Mutating a minibinder against an AA1-like domain protein

A tryptophan on a β-strand marks this site on an AA1-like domain-containing protein from leotiomyceta. Around it lie hydrophobic side chains, serines, a threonine and polar loops. The binder is a 64-residue helical miniprotein. Nothing here is measured in an assay: every structure and every effect on binding is a model's prediction.

Target sequence: MKFLAAAAATSTLFTSALAAPGACRNNYSPPPPNDTDGSVFQIKDFSVRKLNGKDISNVSFRILATNGGTLDFQCIPYNPATDAATTNFVPGQVYFCGKDSSLSFSYTPKHDDQKQNELWLWQTITQEQVYAGHVDFDDPICRAGGAGRDDLICDVPQIVDLFVTVEKAS

Starting binder: MSEELYKEVKEKAKKLLREVKEEYGEDSEKARTEVATVILRLMRKYGISYGDASFIVKEAWNEV

Predicted starting complex, target first:
């Protein structure tokens, strides 16, 4: 069987301890807001990877608090049902930003019925209280990614400011 | 997913989706965006996948 290497009693677990430094920004959960007005987040370094030049392989961006906070962490699509980072991104699907993150997102590229790319952000406060909002933006700029002939990396230029205001949702 | 968990998740989905329909109607753009929030709430509350949650929400939406 091909994946016995994972069973290689090799490492035994020290791995979890080694993942702490810097690797766990996606596990950060911002503190709950104290009011009903929600929060404003800035999105930076929004990037889409298309290893085959067509299908989205990965989405990545930073989420920054703007209301006097210093929150800054990386969001990468995580699927809690599999306890792993996704390797096949599905537009419109809801992803957690990381293991144990209270932030979730979905991304839908523009298409015939949607004039701009759309990024939704959810902040889960409790099982009964979720805040949600979105931002629409023009196509990222693509360049060769270098991992193969068709590989593309598409980035929103740093001069473009993206903000998401999340408000109490259903 | 067990049959017992499935029934529990679906009953919760129906409750939430009735509230969405009452507030936003069946065919509004806002109702469609609120359905995604319901999917997320079920994923977090029950520890289920997006696939399972979205499937149950689709069924429940047609029943409320």
């Amino acid at each position: 069987m091909k994946f016995l290497a994972a069973a290689a009693a090799t490492s035994t677990l020290f791995t979890s301890a080694l993942a702490a430094p810097g690797a766990c920004r996606n596990n950060y959960s911002p503190p709950p807001p104290n009011d009903t007005d929600g929060s404003v987040f800035q999105i930076k370094d929004f990037s889409v990877r298309k290893l085959n030049g067509k299908d989205i392989s990965n989405v990545s961006f930073r989420i920054l608090a703007t209301n006097g906070g210093t929150l800054d962490f990386q969001c990468i699509p995580y699927n809690p049902a599999t306890d792993a980072a996704t390797t096949n991104f599905v537009p419109g699907q809801v992803y957690f930003c990381g293991k144990d993150s209270s932030l979730s997102f979905s991304y839908t590229p523009k298409h015939d019925d949607q004039k701009q790319n759309e990024l939704w952000l959810w902040q889960t406060i409790t099982q009964e209280q979720v805040y949600a909002g979105h931002v629409d933006f023009d196509d990222p700029i693509c360049r060769a990614g270098g991992a193969g002939r068709d590989d593309l990396i598409c980035d929103v230029p740093q001069i473009v400011d993206l903000f998401v205001t999340v408000e109490k949702a259903s | 997913m067990s049959e017992e968990l499935y029934k529990e998740v679906k009953e919760k989905a129906k409750k939430l989706l009735r509230e969405v329909k009452e507030e936003y109607g069946e065919d509004s753009e806002k109702a469609r965006t609120e359905v995604a929030t319901v999917i997320l709430r079920l994923m977090r509350k029950y520890g289920i996948s997006y696939g399972d949650a979205s499937f149950i929400v689709k069924e429940a939406w047609n029943e409320v």

The tryptophan is target W122, and A36, T37 and L40 on the binder's second helix all rest against it. Further along that helix, R41 and R44 reach the target's loops, while Y50 on the third helix lies against target Q93 and V94. Each trial mutates the working design, meaning the best so far, and is compared with it.

1. Q: What do T37Y and V38H do together in the second helix? A: The variant scores far below the working design. Binder T37 hydrogen-bonds to target W122 and packs against it and V130, while V38 only grazes target S170. After the mutations, the binder cannot be placed reliably. Tyrosine may be too bulky here, but the two effects cannot be separated.

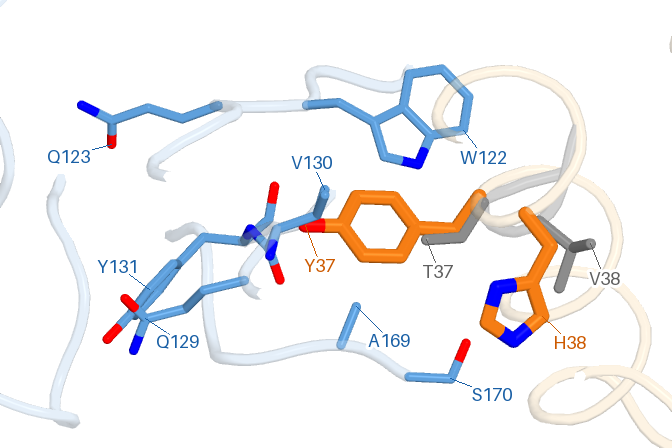
T37Y and V38H laid onto the earlier pose, with old side chains in gray, new ones in orange, and target residues including W122, V130 and S170 in blue. In every panel, a dashed line is a polar contact in that particular model; only those that persist from model to model count as bonds in the text.

2. Q: How does Y50I, in the third helix, fare? A: It ranks far worse. The tyrosine lies against target Q93 and V94, whereas the isoleucine variant has no dependable predicted complex. A shorter, branched side chain probably cannot cover the surface that the flat ring does.

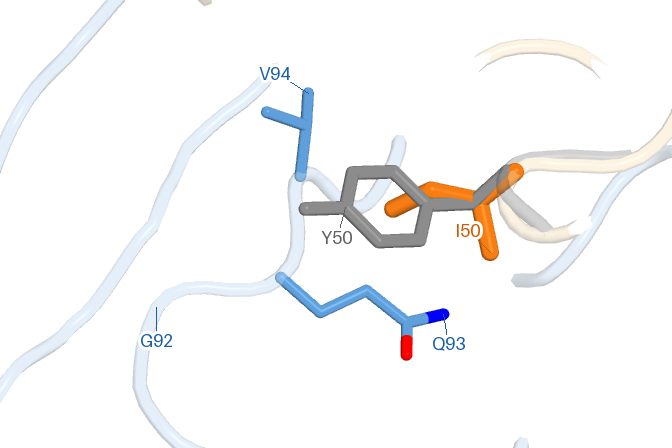
Y50I on the earlier pose, beside target G92, Q93 and V94.

3. Q: What about T37S, paired with I48V in a binder loop? A: The pair underperforms heavily in silico. T37 touches target W122 and V130, I48 has no lasting target contact, and the variant's placement is uncertain. Serine keeps the hydroxyl but lacks threonine's methyl group, so lost packing is plausible, although I48V could also contribute.

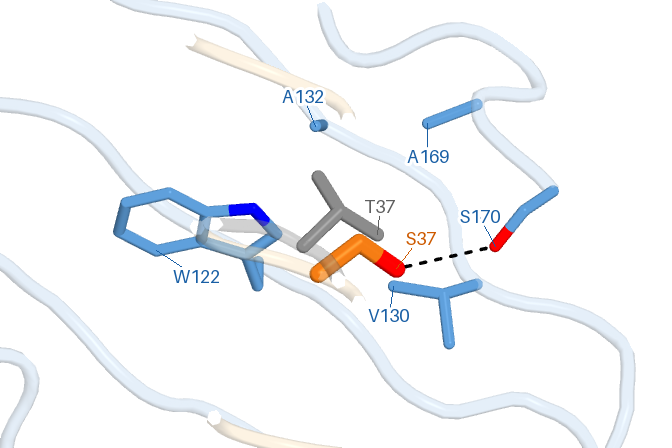
T37S with target W122, V130 and A169.

4. Q: What happens with T37A alone? A: The result is a far poorer predicted binder. Alanine cannot make threonine's hydrogen bond to target W122 and offers less surface to V130, and no convincing binding mode emerges. This single mutation shows that position 37 matters in its own right.

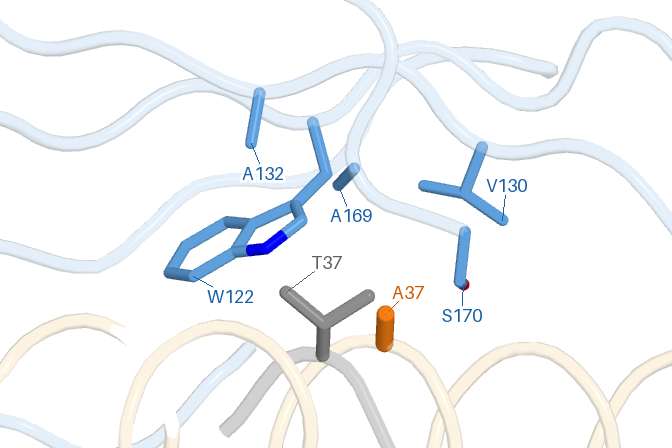
T37A near target W122, V130 and A132.

5. Q: Where does L40Y, in the second helix, rank? A: It falls far below the working design. Leucine nestles among target V94, F96, S104 and W122, but with tyrosine the docking becomes unreliable. The likely reason is that a long, rigid ring with a polar tip does not fit this mostly hydrophobic space.

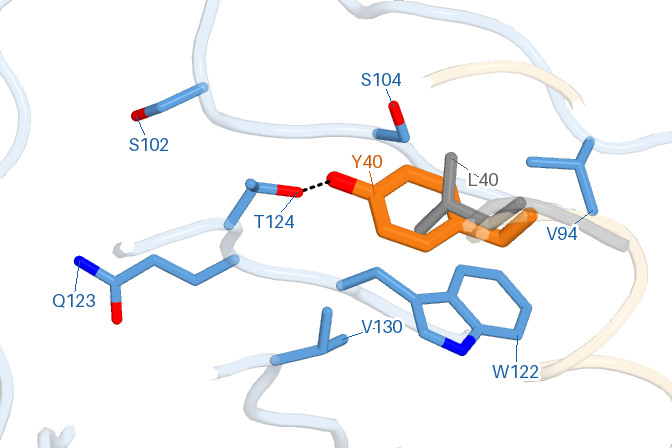
L40Y among target V94, S104, W122 and T124.

6. Q: What is the effect of R44T, further along that helix? A: It ranks much worse. Arginine packs against target F96, S102 and T124, and hydrogen-bonds to S104, T124 and the backbone of S101 and S102. The threonine variant yields no trustworthy pose, perhaps because the starting design depends on a network that so short a side chain cannot span.

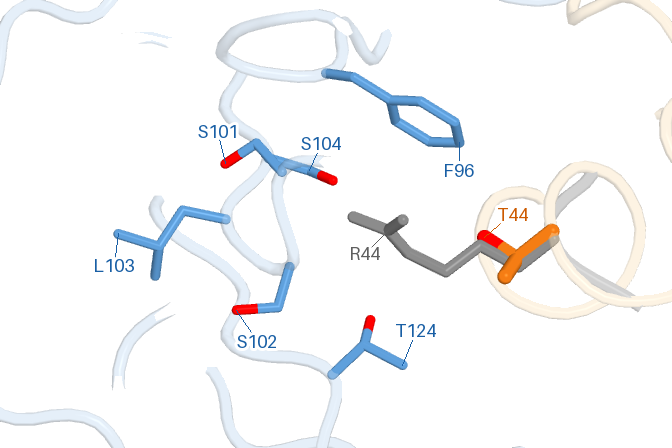
R44T on the earlier pose, with target F96, S101, S102, S104 and T124.

7. Q: How does Y50L compare? A: It scores far below the working design. Tyrosine's contact with target Q93 and V94 gives way to an uncertain complex. Since leucine and isoleucine fare alike, hydrophobicity alone seems insufficient at this position.

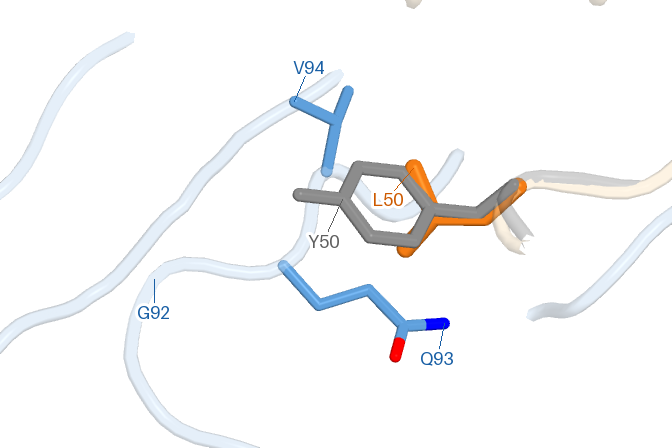
Y50L on the earlier pose, next to target G92, Q93 and V94.

8. Q: What does A36G do in the second helix? A: It underperforms by a wide margin in silico. Alanine's methyl group rests on target W122, and without it the binder finds no clear placement. Glycine both removes that packing and tends to loosen helices, and either could explain the drop.

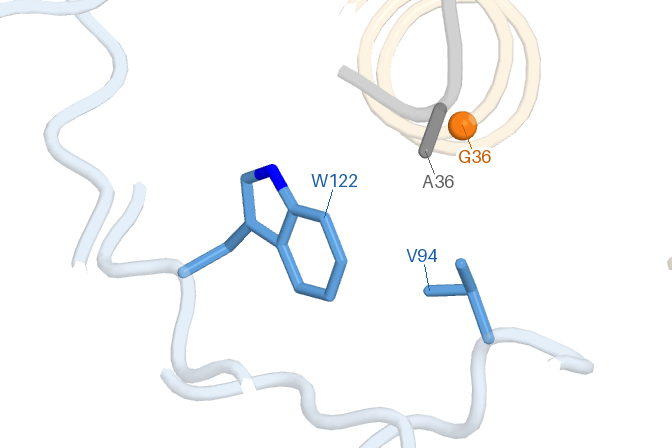
A36G beside target V94 and W122.

9. Q: What comes of combining L40D and M43V? A: Together they make a much poorer predicted binder. L40 sits against target V94, F96, S104 and W122, and M43, a helical turn away, also touches F96. The variant's contacts cannot be read reliably. Burying aspartate's charge is probably costly, though the shorter valine may share the blame.

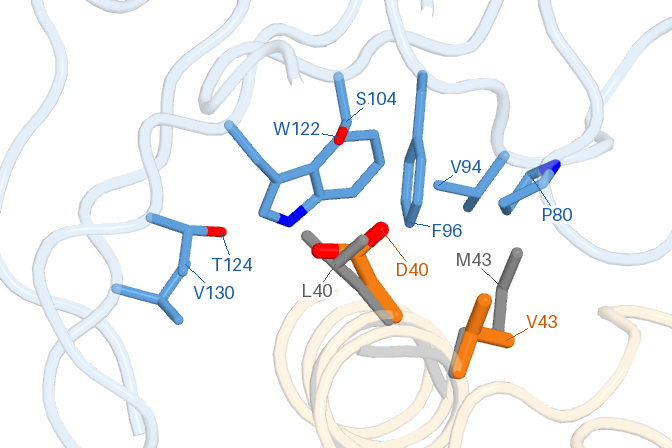
L40D and M43V on the earlier pose, with target V94, F96 and W122.

10. Q: How does R41I, in the second helix, fare? A: It scores above the working design and replaces it. Arginine forms a salt bridge with target E128, hydrogen-bonds to the backbone of Q127 and S170, and leans on V130. Isoleucine keeps only the V130 contact, while binder K45 gains packing against target Q127. A compact hydrophobic group may suit V130 better, and the lost polar contacts may be worth little where water competes for them.

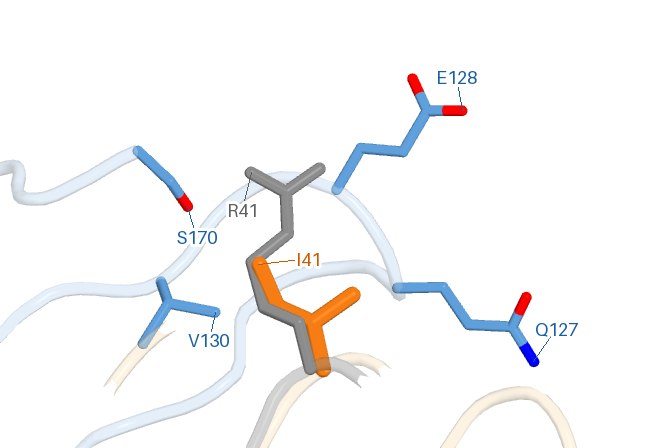
R41I with target Q127, E128, V130 and S170.

11. Q: With I41 in place, what does L40E do? A: It ranks far worse. Leucine's fit against target V94, F96, S104 and W122 gives way to a complex too uncertain to interpret. Along with the tyrosine and aspartate variants, this suggests a need for a medium-sized, nonpolar side chain.

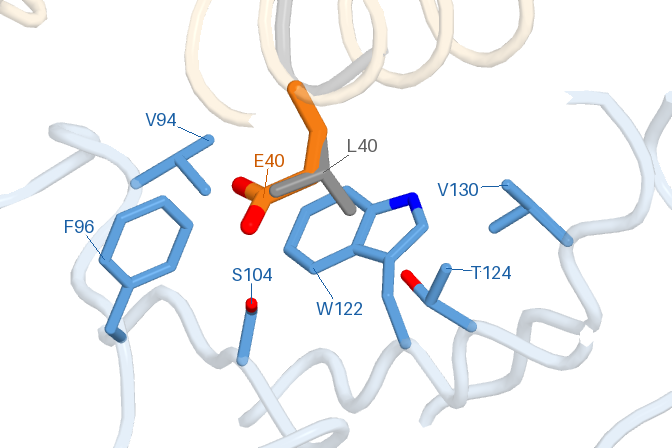
L40E on the earlier pose, among target V94, F96, S104 and W122.

12. Q: What about E34G with R44V, both in the second helix? A: The pair outperforms the working design in silico, and both mutations carry forward. By now E34 only brushes target A169, and glycine makes no stable contact. Valine gives up arginine's hydrogen bonds to target S101, S102, S104 and T124, and packs against F96 and Q127 as the binder shifts position. This trial alone cannot assign the gain to either mutation.

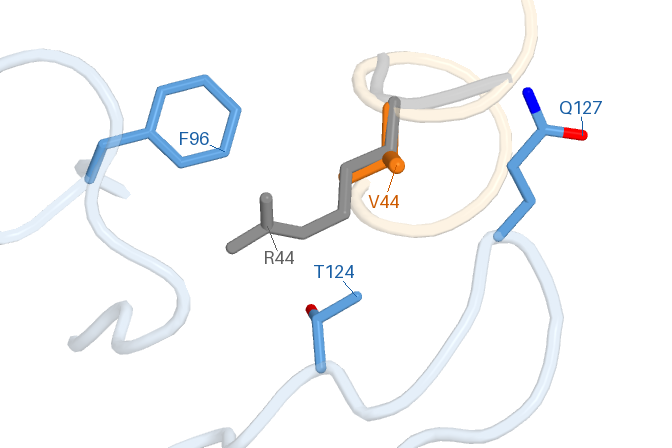
R44V, with the old binder laid onto the new pose, near target F96, T124 and Q127.

13. Q: What follows from V44R? A: It ranks better and becomes the working design. Valine touches target F96 and Q127, whereas arginine packs against F96, S102 and T124 and again hydrogen-bonds to S104, T124 and the S101 backbone. That network apparently outweighs the loss of a salt bridge between binder K45 and target E128. Only E34G now separates this design from that of trial 10, which points to glycine as the source of the gain in trial 12. The contacts do not explain why it helps.

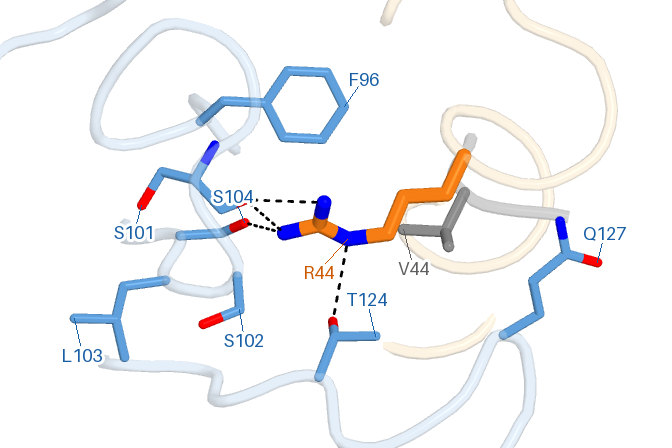
V44R with target F96, S101, S102, S104 and T124.

14. Q: Where does R44W rank? A: It scores far below the working design. Tryptophan lies against target F96, S101, T124 and Q127 but makes none of arginine's hydrogen bonds. The binder moves, and its K45 regains the salt bridge with target E128. Valine also lacks those hydrogen bonds and is tolerated in trial 12, so the ring's bulk may add to the cost.

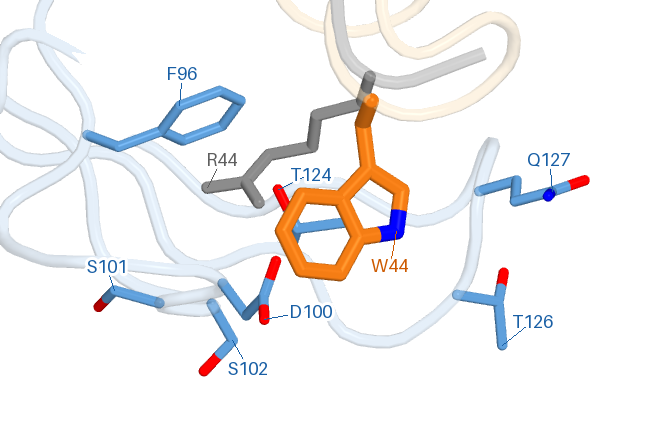
R44W beside target F96, S101, T124 and Q127.

15. Q: What is the effect of Y50D? A: It gives a far poorer predicted binder. Aspartate still touches target Q93 but loses tyrosine's contact with V94. As with isoleucine and leucine, the drop suggests that the broad aromatic ring is what suits this patch.

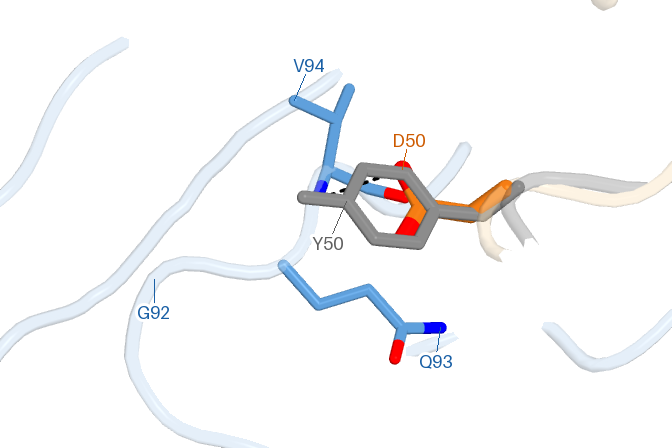
Y50D near target G92, Q93 and V94.

16. Q: How does V9A, in the first helix, fare with A36Q? A: The variant ranks about level, and the working design stays unchanged. Position 9 has no persistent target contact before or after. Glutamine keeps alanine's packing against target W122, adds V94 and hydrogen-bonds to the G92 backbone. The added contacts bring no net gain, though an opposing effect of V9A cannot be excluded.

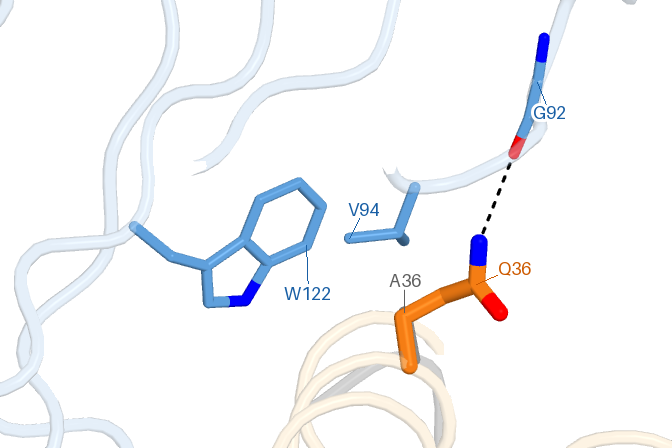
A36Q with target G92, V94 and W122.

17. Q: What happens with T37N? A: It underperforms sharply in silico. Threonine hydrogen-bonds to target W122 and packs against W122, V130 and A169, while the asparagine variant has no reliable placement. Asparagine can also form hydrogen bonds, so threonine's compact, branched shape probably matters as well.

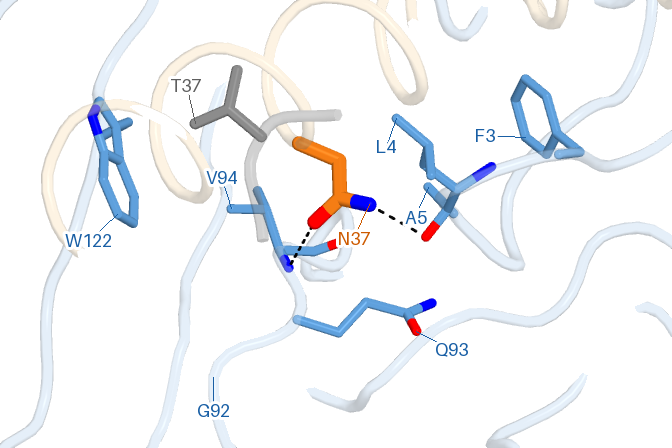
T37N, shown with target residues including G92, Q93, V94 and W122.

The best design overall comes from trial 13 and differs from the start by E34G and R41I. It ranks far better than the start, and its interface is predicted with confidence.

Final binder: MSEELYKEVKEKAKKLLREVKEEYGEDSEKARTGVATVILILMRKYGISYGDASFIVKEAWNEV

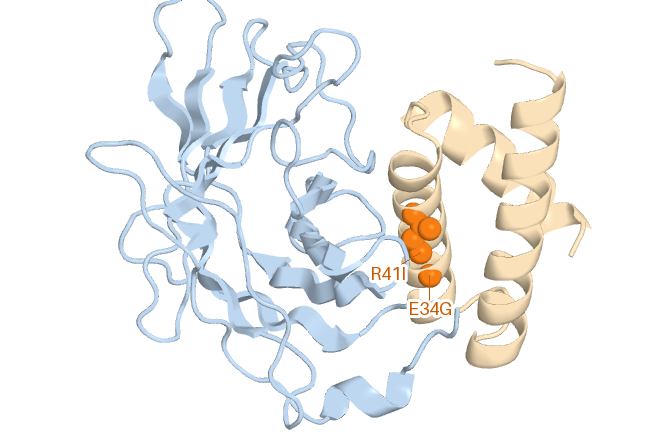
The whole final complex, with the target in pale blue, the binder in pale orange and the mutated positions, E34G and R41I, as orange spheres.

The predictions favor a binder helix laid across target W122, V94, F96 and V130, with binder positions 37, 40, 44 and 50 carrying the interface. They prefer threonine at 37, to pack and hydrogen-bond at target W122, and leucine at 40, to fill the hydrophobic center. Arginine is the best residue tried at 44, where it reaches target S101, S104 and T124, and tyrosine is the best at 50, over target Q93 and V94. Nearby, isoleucine is favored over arginine at 41, and glycine over glutamate at 34. Alanine suffices at 36, where glutamine also appears tolerated.

The predictions argue against glycine at 36, charge or a bulky ring at 40, threonine or tryptophan at 44, and every replacement tried at 37 and 50. They also give no reason to pursue polar contacts for their own sake, since an extra salt bridge or hydrogen bond does not reliably make a better predicted binder here.